# Side-chain swaps in a nanobody against the restriction alleviation protein Lar

The target was a Lar-family restriction alleviation protein from Enterobacteriaceae. Its site comprised β-strands, neighbouring loops and one side of a helix.

Target sequence: MSELAKCPDCGQSPSIKVRSRGMNWGSAEIRCSNGCPNWRVGFSFPPGGESAARKDLEKKWKMLVEEAAQ

Starting nanobody: EVQLVESGGGVVQPGRSLRLSCAASGFTIRDYLHHWVRQAPGKGLEWIGNIQTDGSADYNPSLKSLVTISRDDSTNTLYLQMNSLRAEDTAIYYCARGGYEYLSLGDESHYWGKGTLVTVSS

A model of the two together, with the target as the first chain:
Amino acid sequence: MSELAKCPDCGQSPSIKVRSRGMNWGSAEIRCSNGCPNWRVGFSFPPGGESAARKDLEKKWKMLVEEAAQ
Amino acid sequence: EVQLVESGGGVVQPGRSLRLSCAASGFTIRDYLHHWVRQAPGKGLEWIGNIQTDGSADYNPSLKSLVTISRDDSTNTLYLQMNSLRAEDTAIYYCARGGYEYLSLGDESHYWGKGTLVTVSS
């Protein structure tokens, strides 16, 4: 995966957190490292879907940043 | 209301193939991540794979050679193709939509289908 787009509001790189919960759904989040409130997104994933969730976050982040440039 | 309804399960012989369907209603299937998950008798949940909004799929490495996930946006339906079925593939198979936790979407809930039983037996 290429370098992630910077936050459109402040220019900081995003951060990603992926949290597994064993047999429960986990959570995955990408957000502006500087905490800009408009620049975070997350979703849930079932057990075993951690790697896919990371890929999905990176893709969603790119899409949201591209939409903001329009 | 959001609903996911799995179908296509049944009793099949070892070595055969089976295609499961997941009909979605109340939302557009292309807009969300979807997963296939299964639960064998007496076992925990096992993730099979997902399909992203752009149509690309990712799979559990232990199952990757046996399964294919696809989506038909015109019928709002997900599919799970399973090949070379074995007795250990006996399980209830679920489709699931992942939930969103933030942003302006407002829908944080994940959703399950009711499941469809696949029994692989000689």

All structures and binding outcomes described here were computed, and none came from an assay. Residues are numbered sequentially along each chain, not by an antibody scheme. Each trial altered the best design so far, called the parent.

## Trial 1: G to N at position 99

Asparagine replaced G99 in the binder's CDR3, whose backbone hydrogen-bonded to target S44. Predicted affinity decreased, and the variant could not be placed reliably. Glycine may have allowed a close backbone approach that a side chain hindered.

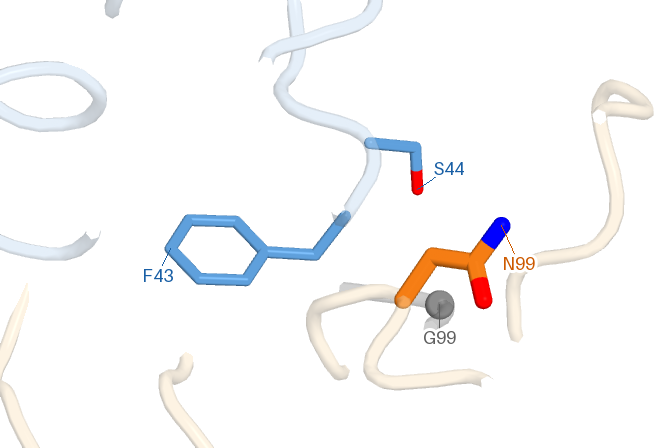
G to N at position 99, overlaid on the parent's pose near target F43 and S44, with the old residue gray, the new orange and the target blue. The close-ups each come from a single predicted structure, whose polar contacts are dashed; the description keeps to bonds found in a majority of the models.

## Trial 2: L to G at position 103

This swap removed the side chain of binder L103, which rested against target V41. The variant was predicted to bind worse. Its position was uncertain, perhaps because glycine gave up a hydrophobic contact and loosened the loop.

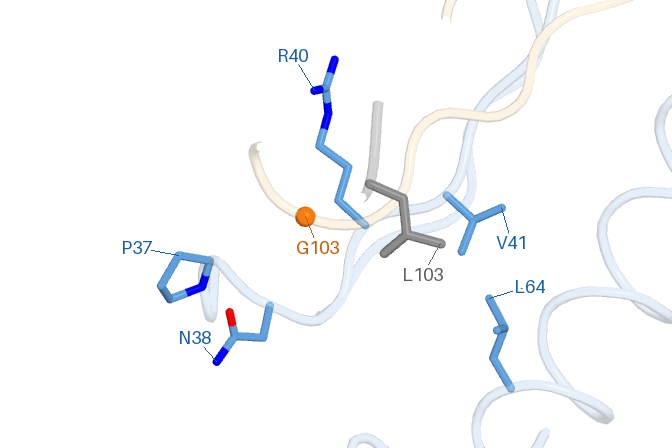
L to G at position 103, beside target N38, R40 and V41.

## Trial 3: L to E at position 103, H to M at position 110

Glutamate replaced binder L103, which touched target V41, and methionine replaced H110, which touched target W25. The pair was expected to reduce affinity. No dependable complex emerged. A charge beside valine may have been costly, but neither swap was isolated.

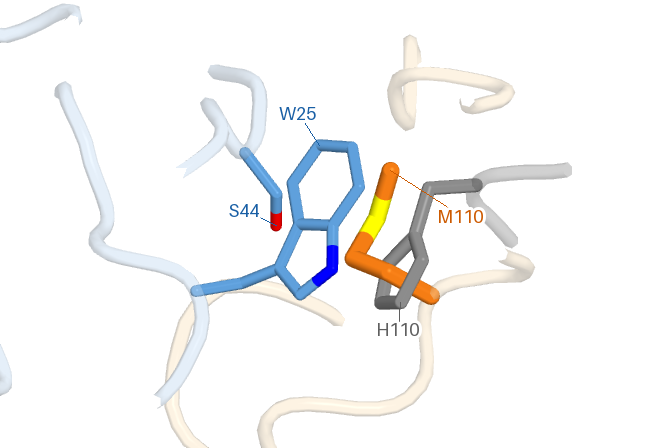
H to M at position 110, near target W25 and S44.

## Trial 4: E to Y at position 101

Tyrosine replaced binder E101, which lay against target G42 and paired with its backbone. Predicted affinity increased, and this variant became the parent.

Y101 kept those contacts, spread over target R40 and V41, and hydrogen-bonded to target E29. The ring probably covered the strand better while removing a negative charge near E29. Elsewhere, binder L45, Y100 and Y102 reached target P47, K60 and L64, respectively, while Y102 left R40.

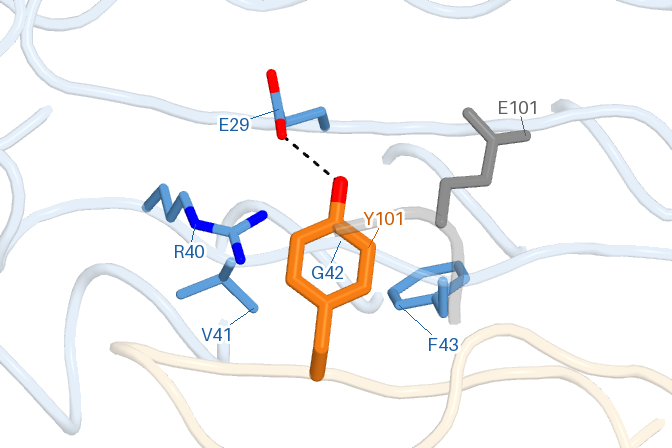
E to Y at position 101, with the old binder overlaid on the new pose, near target E29, R40, V41 and G42.

## Trial 5: A to V at position 96, Y to N at position 102

Binder A96, against target W25, became valine, while Y102, against target V41 and L64, became asparagine. Predicted affinity decreased sharply, and no reliable arrangement was found. Crowding at W25, loss of the aromatic ring, or both could have been responsible.

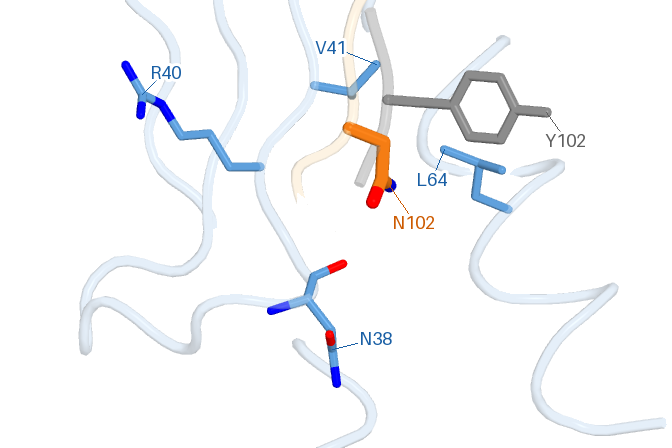
Y to N at position 102, beside target V41 and L64.

## Trial 6: Q to N at position 52, G to I at position 98

Binder Q52, hydrogen-bonded to target D56 and K59, became asparagine. G98, which only grazed target W25 and S44, became isoleucine. The variant was predicted to bind far worse and had no clear placement. The shorter amide may have fallen short of the helix, or isoleucine may have lacked room.

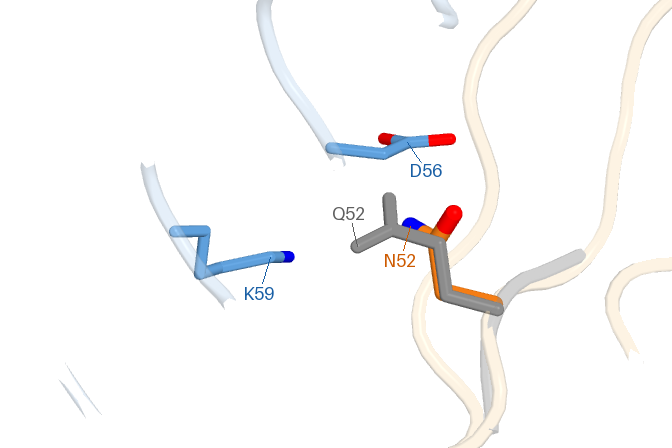
Q to N at position 52, overlaid on the parent's pose near target D56 and K59.

## Trial 7: G to L at position 98, Y to F at position 101

Leucine replaced binder G98, next to target W25 and S44. Phenylalanine replaced Y101, which covered target R40 to G42 and hydrogen-bonded to E29. These swaps were predicted to diminish binding greatly, leaving the new contacts uncertain. Added bulk at 98 and the missing hydroxyl at 101 were both plausible causes.

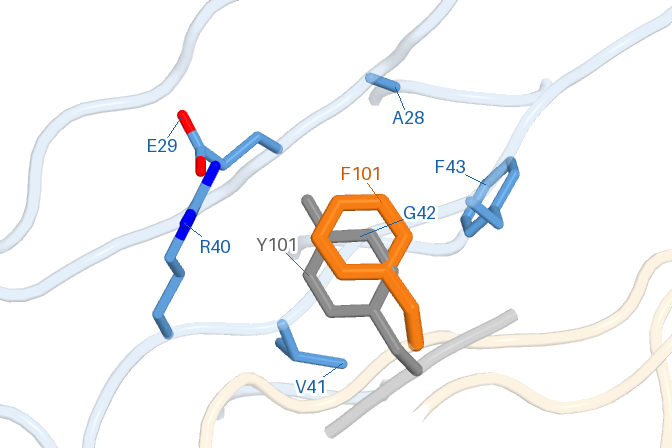
Y to F at position 101, near target E29, R40, V41 and G42.

## Trial 8: S to D at position 56, G to N at position 98

Binder S56, hydrogen-bonded to target K59, became aspartate, and G98, skimming target W25 and S44, became asparagine. Predicted affinity decreased, with no trustworthy model of the complex. Every variant lacking G98 had lost ground, suggesting a need for glycine, although each carried a second swap.

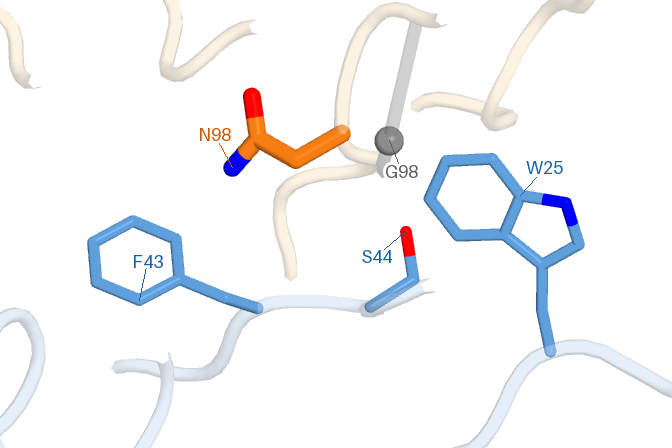
G to N at position 98, beside target W25, F43 and S44.

## Trial 9: H to P at position 110

Proline replaced binder H110, which leaned on target W25. The swap was expected to reduce affinity. P110 still touched W25, so the contacts did not explain the loss.

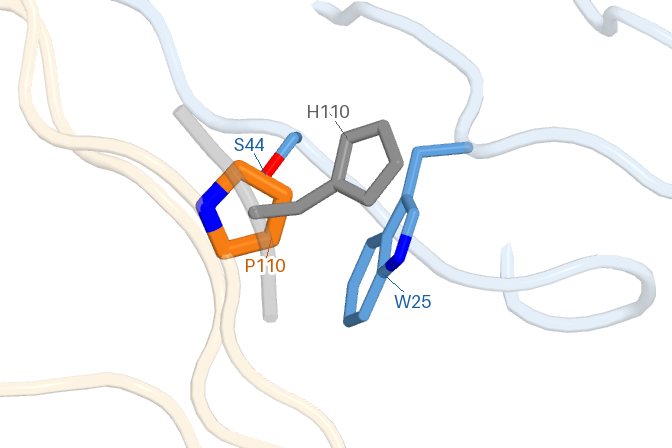
H to P at position 110, near target W25 and S44.

## Trial 10: Y to F at position 102, S to T at position 104

Binder Y102, against target V41 and L64, became phenylalanine. S104, which had no lasting target contact, became threonine. The pair was expected to enhance affinity and was carried forward.

F102 kept both contacts and added target W39, although binder L103 lost its backbone hydrogen bonding to target R40. A ring without a hydroxyl may have suited this hydrophobic patch, but T104 could also have contributed by shaping the loop.

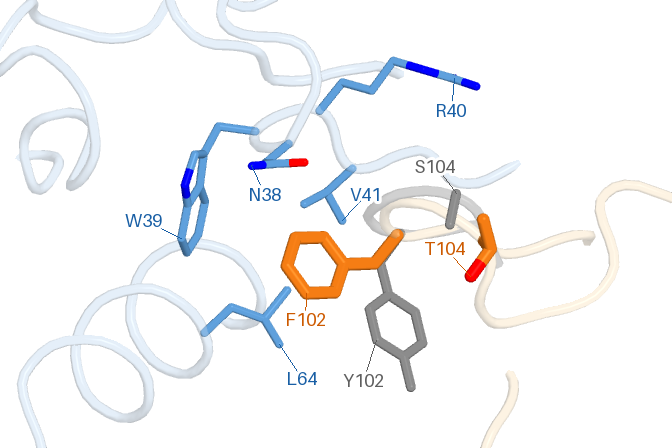
Y to F at position 102 and S to T at position 104, with target W39, V41 and L64.

## Trial 11: H to M at position 35

Methionine replaced H35 in the binder's CDR1, which sat against target W25, F45 and P46. The variant was predicted to bind worse. M35 touched target N24 and W25, and the binder shifted, its V37 leaving target P46 as its W47 moved onto target P46 and P47. The flat histidine ring may have seated the binder better than a flexible chain.

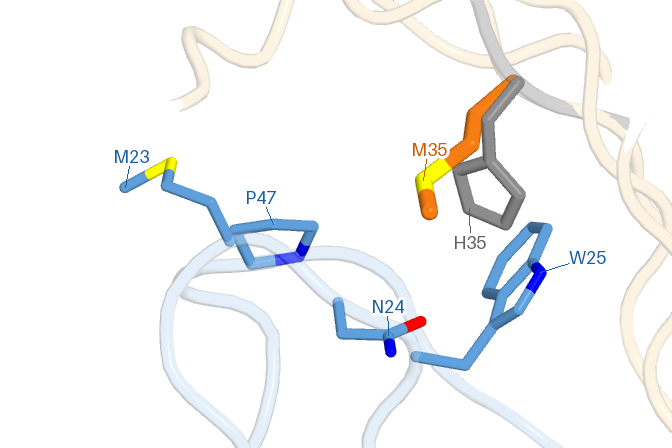
H to M at position 35, with the old binder overlaid on the new pose, near target N24 and W25.

## Trial 12: Q to D at position 52

Aspartate replaced Q52 in the binder's CDR2, which in this parent lay against target D56. Predicted affinity decreased. D52 formed salt bridges with target K59 and K60 but sat close to the negative D56, and binder F102 lost target W39. Repulsion and lost packing may have outweighed the new bridges.

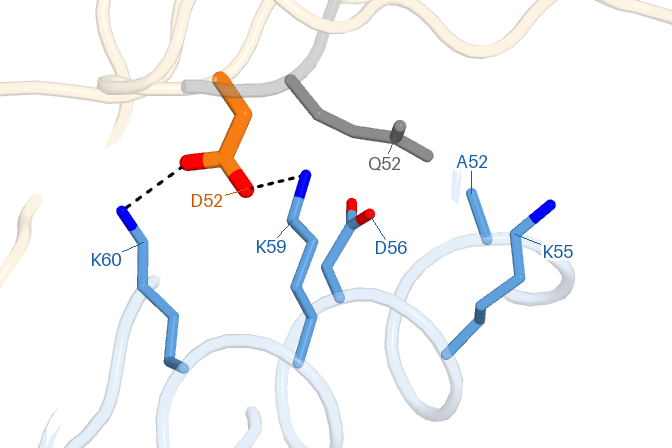
Q to D at position 52, near target D56, K59 and K60.

## Trial 13: Q to E at position 52

Binder Q52, against target D56, became glutamate. The swap was predicted to diminish binding greatly, and the binder's placement was unresolved. Because glutamate nearly matches glutamine in shape, its charge near D56 was the likely cause.

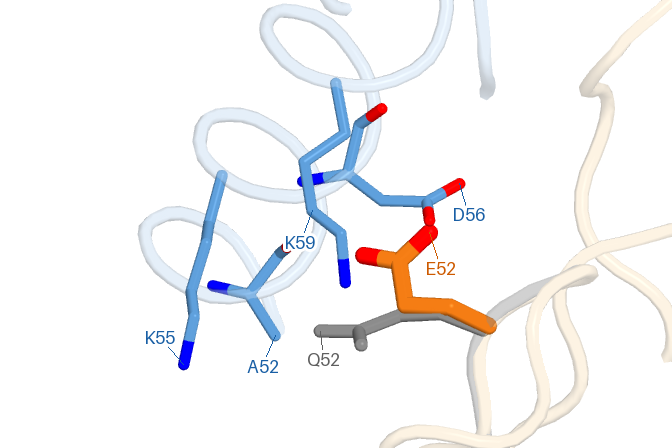
Q to E at position 52, overlaid on the parent's pose near target K55, D56 and K59.

## Trial 14: L to T at position 33, Q to D at position 52

Binder L33 and Q52, both touching target D56, became threonine and aspartate. The variant was predicted to bind worse. T33 only brushed target F43 and D56, while D52 bridged to target K59 but again approached D56. Binder F102 also left target W39. Repulsion probably persisted, and the effect of T33 was unclear.

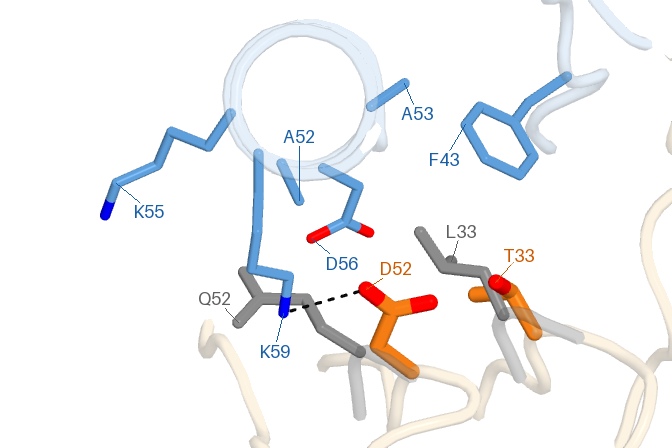
L to T at position 33 and Q to D at position 52, with target F43, D56 and K59.

## Trial 15: Q to Y at position 52

Tyrosine replaced binder Q52 beside target D56. Predicted affinity decreased steeply, and no contacts could be assigned with confidence. The ring may have been too bulky. Taken together, the swaps here suggested that both glutamine's size and its neutrality mattered.

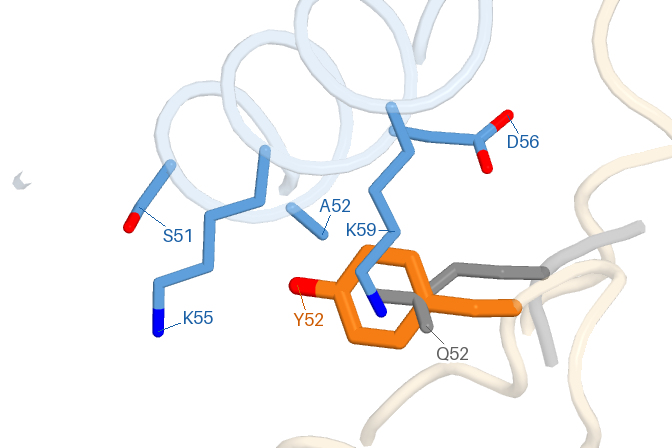
Q to Y at position 52, near target K55, D56 and K59.

## Trial 16: Y to M at position 100, L to G at position 103

Binder Y100, against target F43 and K60, became methionine. L103, by now resting on target N38, became glycine. The pair was predicted to boost binding greatly and was kept.

M100 retained both contacts, and the G103 backbone hydrogen-bonded to target R40. Glycine may have let the loop settle along the strand, while methionine may have fitted more easily beside F43. The same glycine swap had lowered predicted affinity in trial 2, so either the altered neighbours changed its effect or M100 outweighed its cost.

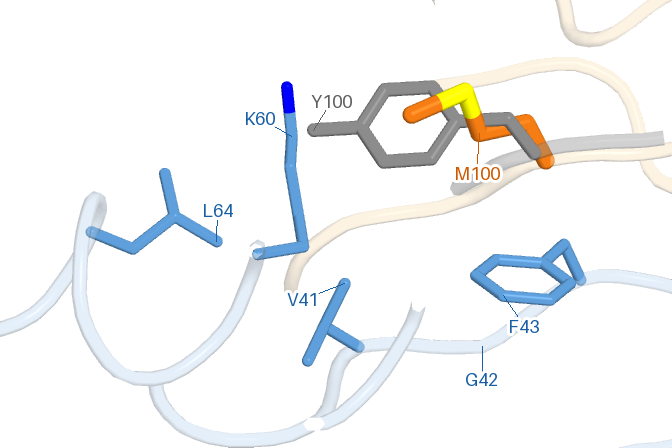
Y to M at position 100, beside target F43 and K60.

## The final design and what the target favors

The best design came from trial 16 and carried M100, Y101, F102, G103 and T104, all in CDR3. It was predicted to bind far better than the start, with moderate confidence in the modelled interface.

Final sequence: EVQLVESGGGVVQPGRSLRLSCAASGFTIRDYLHHWVRQAPGKGLEWIGNIQTDGSADYNPSLKSLVTISRDDSTNTLYLQMNSLRAEDTAIYYCARGGMYFGTLGDESHYWGKGTLVTVSS

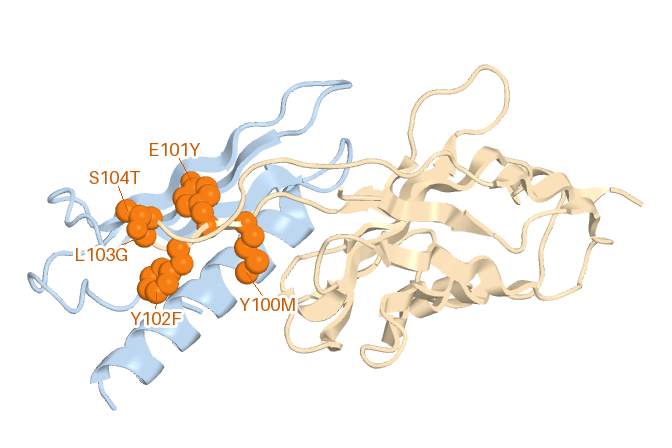
The final complex, with the target pale blue, the binder pale orange and the changed side chains as orange spheres.

The predictions favored a CDR3 whose backbone paired with target S44, G42 and R40 through binder G99, Y101 and G103. Along it, they favored methionine at 100 against target F43, tyrosine at 101 reaching target E29, and phenylalanine at 102 against target W39 and L64. Of the retained swaps, only Y101 was shown to help on its own.

Elsewhere, they favored keeping binder H35 and H110 against target W25, and a neutral Q52 facing target D56 and K59. Binder D54 and D58, never varied, supplied salt bridges to target K59 and K55. The predictions argued against acidic or bulky residues at binder position 52, a side chain at 99 and probably at 98, and changes that gave up the ring at 102.